Mutations in a minibinder against an NADPH-dependent FMN reductase-like protein

Target, an NADPH-dependent FMN reductase-like domain-containing protein: MANILATAGSNSSTSINFELVRYTVSLIEGHQVETRDLSKEDFPMYSKDLEDAHGIPPGIEGLHKRLREADGLVLSVNEHNGNPSAFTKNLLDWLSRKDRKFLEGLPILLLSASGGKRGAQSSREVVAKMITRFGAEVAAQWSLPSYYDNFDPEKGITDPELLEDHGRALDTFLAKL

Starting minibinder, 65 residues: MSVSETVRRLALIAARAGKATGSPALFERAAALFKELKELLADSDVENDDDFQIYRILKDYEDQQ

A model of the two together, with the target as the first chain:
């Protein structure tokens, strides 16, 4: 039995990426899963001046502790202009100031979702590359295209091929715990 | 304002009006506009919280039928 942390790289309370995380978590059995809604967390924009004056924000300290205690991470990222959101980038920047290797040894299931045909794949690929600098092991990656056609809030993924592909990514991740 | 942003605004207005009034006609108009919006967004990965709100309102209405 592993301790899994699950979250979305979005501060929006209506994030479709958080919906994908909740669905993914609902399929996990035999593990302890902490699903963290970052929509209520409001980290200041990183700056050296702010770090010098006030240190690492308590919310970043807390999240770092949870990441170091976790045996696996489920992370779904949104996309702004081909990249992760400023919220996600800022979060990673703060965590890296706390600990350059804050993801060391941590298997990650890296997901993304969008309303478009690519499912925010470009952002997911940027994040996948970026987090290896922090020590992450990207155990599996997957993107949900066309969320509003392929996902039902009550039933989850509705397309049979997408459902099977998501399940394979999840199983690959779980095998690494 | 882009065409997709105009359609999004209209879909959201209609969805909220349908929710506020219970009008089947307004929900149907919102659904038609959202279908057009999804086609316009096929090549876009930009997340927009209004799209989820429109979707949720329409889904709740459909589930009540």
């Amino acid at each position: 039995m592993a301790n899994i942390l699950a979250t979305a790289g979005s501060n929006s309370s209506t994030s479709i990426n958080f919906e994908l995380v909740r669905y993914t978590v609902s399929l996990i059995e035999g593990h302890q899963v902490e699903t963290r809604d970052l929509s209520k967390e409001d980290f200041p924009m990183y700056s050296k001046d702010l770090e010098d004056a006030h240190g690492i924000p308590p919310g970043i300290e807390g999240l770092h502790k949870r990441l170091r205690e976790a045996d696996g991470l489920v992370l779904s990222v949104n996309e702004h202009n081909g990249n992760p959101s400023a919220f996600t980038k800022n979060l990673l920047d703060w965590l890296s100031r706390k600990d350059r290797k804050f993801l060391e040894g941590l298997p990650i299931l890296l997901l993304s979702a969008s309303g478009g045909k690519r499912g925010a794949q470009s952002s997911r690929e940027v994040v996948a590359k970026m987090i290896t600098r922090f020590g992450a092991e990207v155990a599996a990656q997957w993107s949900l295209p066309s969320y509003y056609d392929n996902f039902d809030p009550e039933k989850g993924i509705t397309d049979p091929e997408l459902l099977e592909d998501h399940g394979r990514a999840l199983d690959t991740f779980l095998a690494k715990l | 304002m882009s065409v997709s942003e105009t359609v999004r605004r209209l879909a959201l207005i209609a969805a909220r009006a349908g929710k506020a009034t219970g009008s089947p006609a307004l929900f149907e108009r919102a659904a038609a506009l959202f279908k057009e919006l999804k086609e316009l967004l096929a090549d876009s990965d930009v997340e927009n919280d209004d799209d989820f709100q429109i979707y949720r309102i329409l889904k709740d209405y459909e589930d009540q039928q």

The site combined target loops around Ser12, Asn78 and Gly116 with a stretch from Tyr147 to Glu154. The binder's second and third helices met that stretch, while the loop between them and the start of the third helix lay against the target loops. Nothing was measured in a lab: all structures and outcomes were computed.

The first variant was D43N, in the binder loop, where Asp43 only grazed target Lys117. The thing to know about D43N is that it left the predicted interaction about the same. Asn43 formed a hydrogen bond to Lys117, which brought no evident benefit, and the starting design remained the best so far.

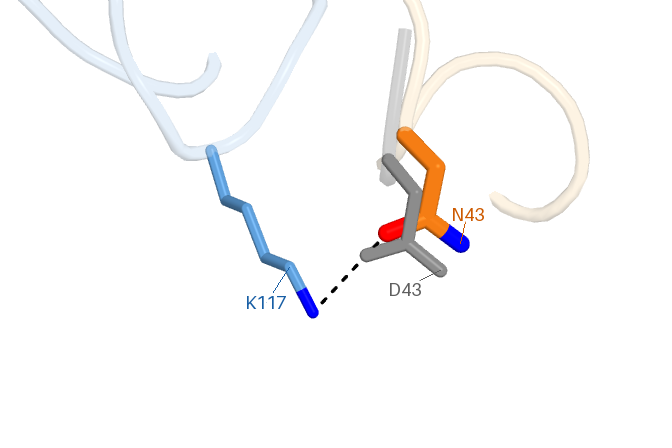
D43N beside target Lys117, with the old side chain in gray, the new one in orange and the target's residues in blue. These views use one predicted model apiece and draw its polar contacts as dashes; some don't hold up in repeat predictions, and the text doesn't count them.

Y55H changed a third-helix tyrosine that rested against target Tyr147, Tyr148 and Pro153 and hydrogen-bonded to the backbone of Phe151. It amounted to a large downgrade to predicted binding and was dropped. The variant could not be placed reliably on the target. Histidine is shorter and more polar, so it probably could neither fill this ring-lined patch nor reach the backbone.

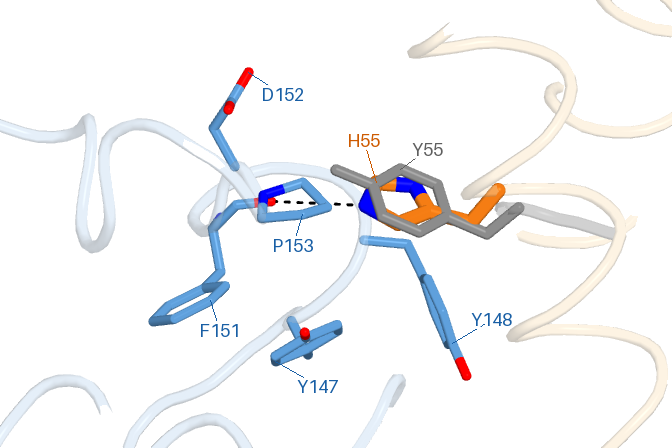
Y55H with target Tyr147, Tyr148, Phe151, Asp152 and Pro153.

R56L replaced the next binder residue, Arg56, which lay just within reach of target Pro153. The substitution was about neutral for predicted affinity and was not kept. Leu56 was just as marginal a contact, and new packing of binder Glu47 against target Ile16 made no apparent difference.

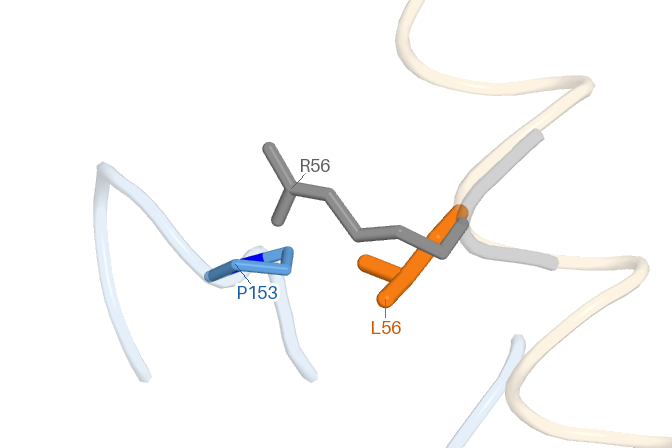
R56L beside target Pro153.

K38G removed a second-helix side chain that leaned on target Tyr148 and formed a salt bridge with Asp149. It greatly weakened the modelled interaction, so Lys38 stayed. No dependable bound arrangement emerged. Glycine can supply neither the packing nor the charge, and its flexibility may also have loosened the helix.

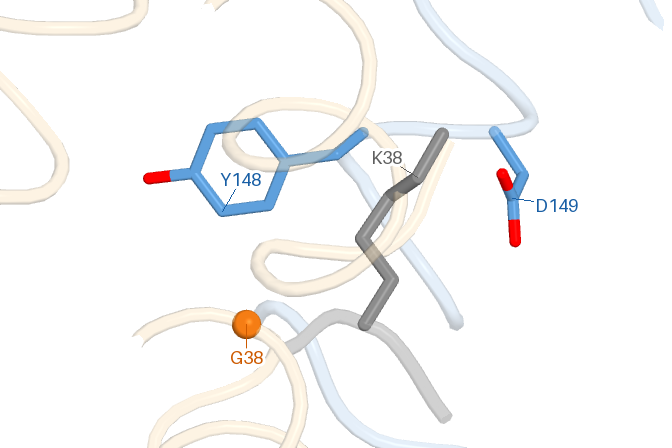
K38G overlaid on the earlier design's pose, with target Tyr148 and Asp149.

D51W put tryptophan in the third helix, where Asp51 sat against target Tyr148. This was a severe downgrade to expected binding and was discarded. The binder's placement became uncertain, leaving no contacts to interpret, though the bulky indole may not have fitted beside the target tyrosine.

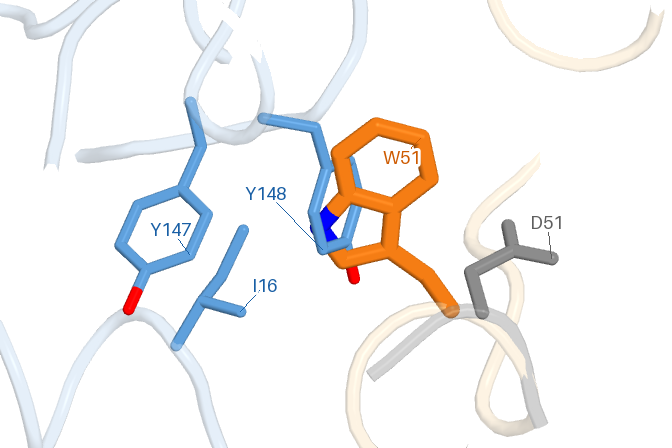
D51W overlaid on the earlier design's pose, with target Ile16, Tyr147 and Tyr148.

A42W changed a loop alanine whose backbone hydrogen-bonded to the backbone of target Lys117. The substitution reduced predicted affinity and was set aside. Again the complex was poorly defined. Tryptophan has the same backbone groups as alanine, so its bulk plausibly kept the two loops from meeting closely.

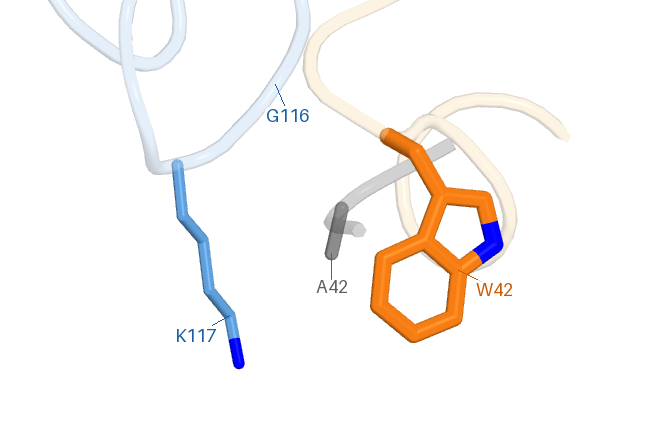
A42W overlaid on the earlier design's pose, with target Gly116 and Lys117.

K38E reversed the charge of the binder lysine that touched target Tyr148 and paired with Asp149. It sharply weakened the computed interaction and was rejected. There was no trustworthy pose, but glutamate would be expected to repel Asp149. Taken with K38G, this suggested that the position needed the positive charge of lysine, perhaps along with its long aliphatic stem.

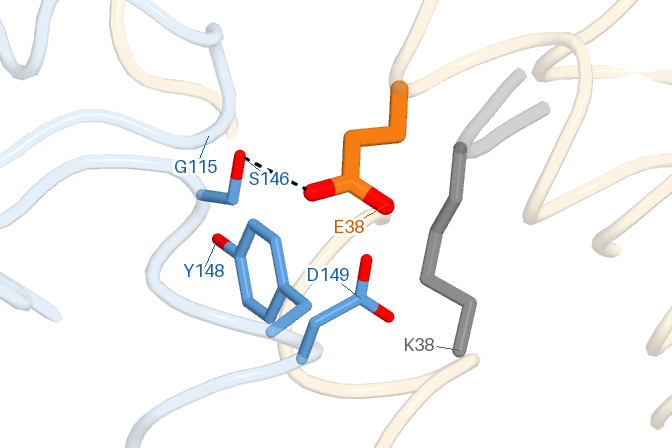
K38E with target Gly115, Ser146, Tyr148 and Asp149.

F34I exchanged a second-helix phenylalanine that lay against target Tyr148. It proved a major downgrade to predicted binding, and Phe34 was retained. The variant had no well-defined position on the target. Hydrophobicity alone seemed insufficient: the shorter, branched isoleucine probably could not reproduce the contact between aromatic rings.

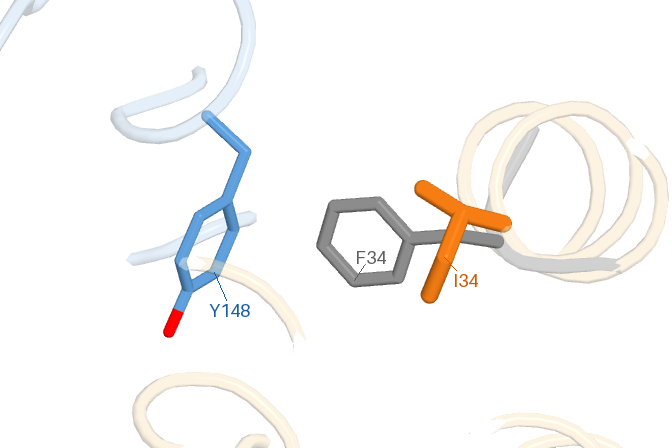
F34I overlaid on the earlier design's pose, with target Tyr148.

F52Y added a hydroxyl to Phe52 in the third helix. That ring touched target Thr14, Ile16, Glu19 and Tyr147, and the residue's backbone hydrogen-bonded to target Tyr148. The substitution was roughly neutral for modelled affinity and was not adopted. Tyr52 gained a hydrogen bond to Glu19 and lost the packing against Tyr147, while binder Lys38 now pressed against target Asp149. The gains and the loss may have offset one another.

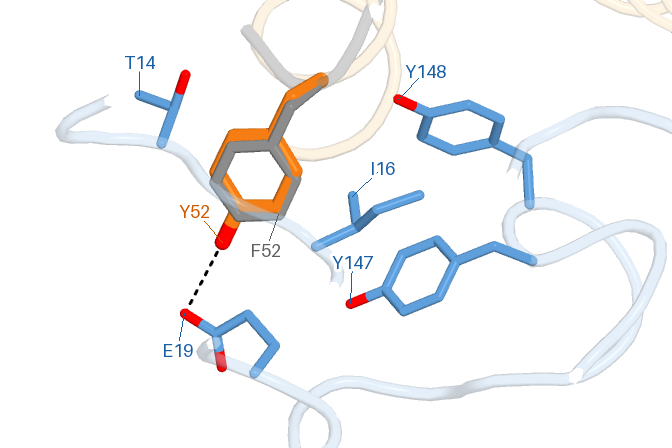
F52Y with target Thr14, Ile16, Glu19, Tyr147 and Tyr148.

F52Q replaced the same ring, which spanned target Thr14, Ile16, Glu19 and Tyr147, with a polar side chain. It left the predicted interaction essentially alone, and the starting design still stood. Gln52 kept only the Thr14 packing and the backbone hydrogen bond to Tyr148. Both variants here preserved those contacts, so the rest of the ring's broad footprint apparently contributed little.

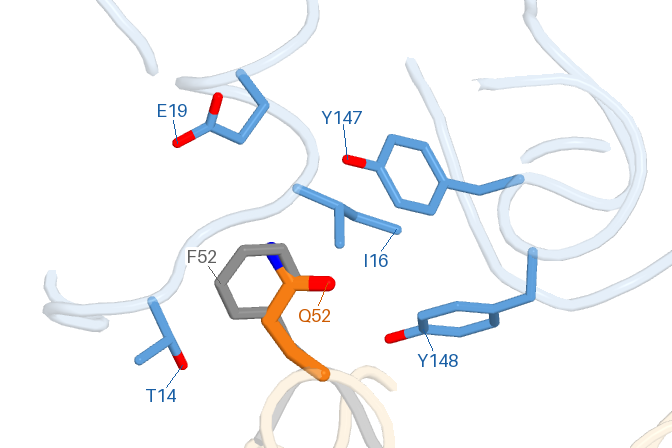
F52Q with target Thr14, Ile16, Glu19, Tyr147 and Tyr148.

D63Y lay near the end of the third helix, where Asp63 sat close to the like charge of target Glu154. It was an upgrade to predicted binding and became the best design so far. Tyr63 rested against Glu154 and hydrogen-bonded to target Asp152, although binder Phe52 lost its packing against target Tyr147. Relief of repulsion and the new contacts probably both helped, but this variant could not separate them.

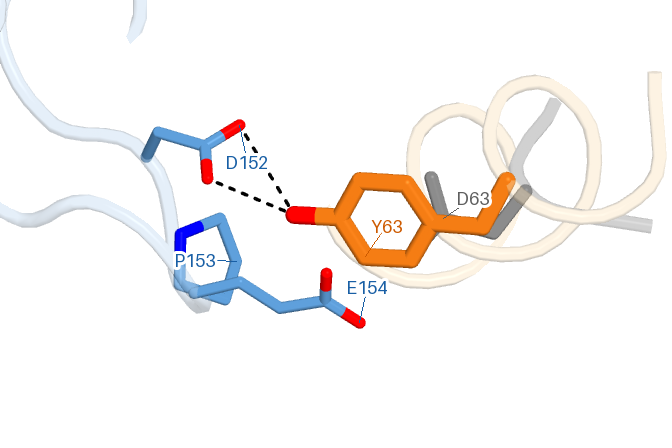
D63Y with target Asp152, Pro153 and Glu154.

V46D, made on the D63Y design, changed a loop valine that only brushed target Glu79. The substitution greatly enhanced predicted affinity, making V46D/D63Y the best design so far. Asp46 hydrogen-bonded to the backbone of target Asn81, and binder Glu47 gained a backbone-to-backbone hydrogen bond with Glu79. The new carboxylate was also near the negative charge of Glu79, so better anchoring of the loop presumably outweighed that repulsion.

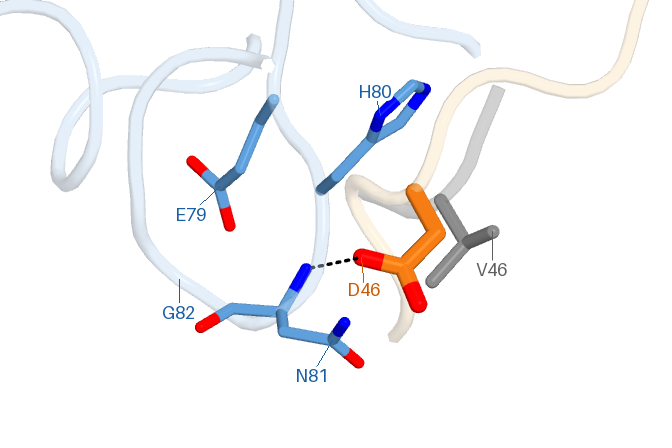
V46D with target Glu79, His80, Asn81 and Gly82.

K59N was made on V46D/D63Y, in which third-helix Lys59 formed a salt bridge with target Asp152 and touched Pro153. It weakened the modelled interaction and was not carried forward. Asn59 kept the Pro153 contact but lost the salt bridge. Elsewhere, binder Arg56 stopped packing against Pro153, and binder Lys38 gained packing against target Tyr148. The likeliest cause was the loss of a positive charge facing this acidic stretch.

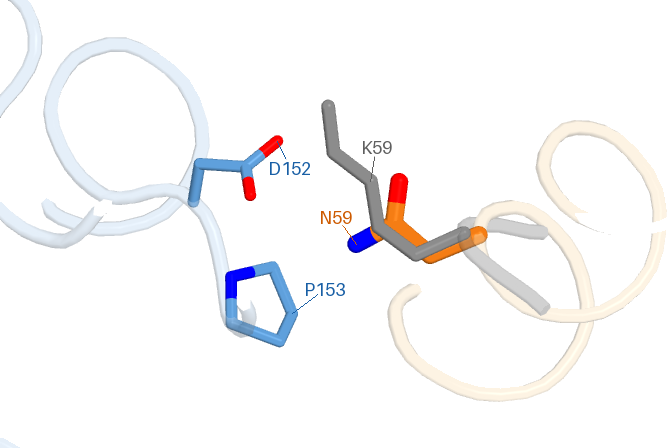
K59N with target Asp152 and Pro153.

D43N was tried again, now on V46D/D63Y, where loop residue Asp43 formed a salt bridge with target Lys117. It was again a broadly neutral mutation for predicted binding, and Asp43 stayed. Asn43 made only glancing contact with Lys117, which suggested that this salt bridge was dispensable.

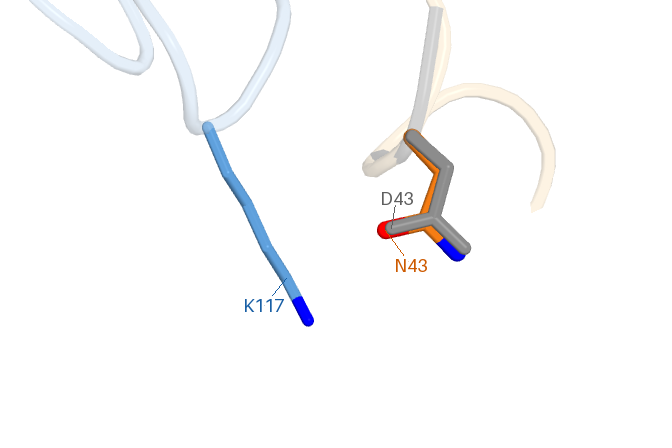
D43N beside target Lys117.

D49P placed proline at the start of the third helix, where Asp49 hydrogen-bonded to target Ser12. The substitution made little difference to expected affinity and was not kept. Pro49 lost the hydrogen bond and merely skimmed target Ser12 and Thr14. Proline is often tolerated in the first turn of a helix, and the lost bond was apparently minor.

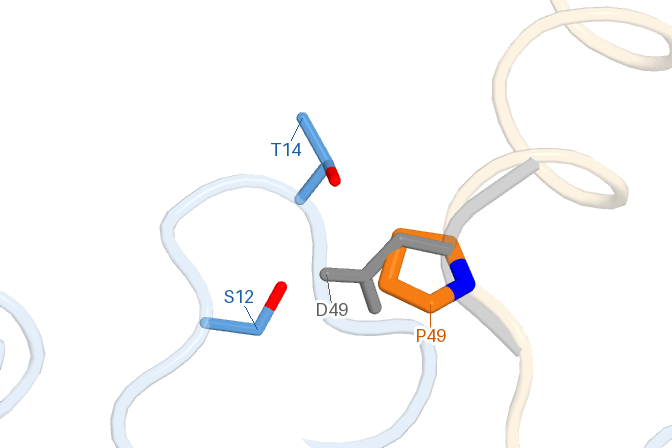
D49P with target Ser12 and Thr14.

The best design overall was V46D/D63Y, with a confidently modelled interface and far better predicted binding than the start.

Final sequence: MSVSETVRRLALIAARAGKATGSPALFERAAALFKELKELLADSDDENDDDFQIYRILKDYEYQQ

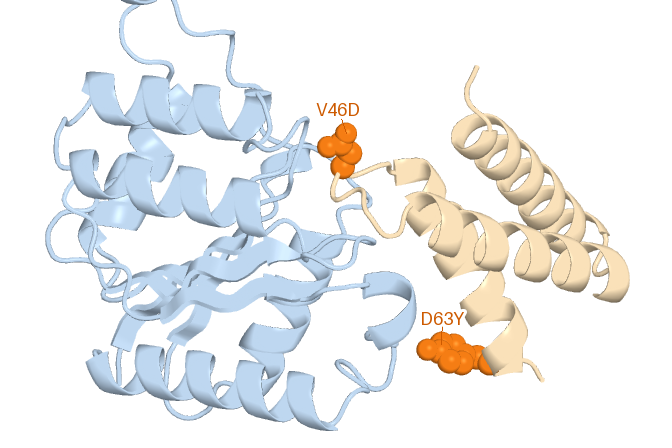
The whole final complex, with the target in pale blue, the binder in pale orange and the side chains of V46D/D63Y as orange spheres.

The predictions favored a binder that gripped the region around target Tyr148 with aromatic residues at positions 34 and 55 and kept a compact residue such as aspartate at 51. For the acidic residues nearby, they favored binder Lys38 facing target Asp149, binder Lys59 facing target Asp152, and a neutral tyrosine at 63 beside target Glu154. In the binder loop, they favored hydrogen bonds to the target backbone, with a small residue at 42 and aspartate at 46. Binder Ser44, Asp45 and Glu47 also made such bonds but were never mutated. Positions 43, 49, 52 and 56 tolerated the replacements tried. The changes to avoid, on these predictions, were tryptophan at 42 or 51, smaller substitutes for Phe34 or Tyr55, loss of the positive charge at 38 or 59, and an acid at 63.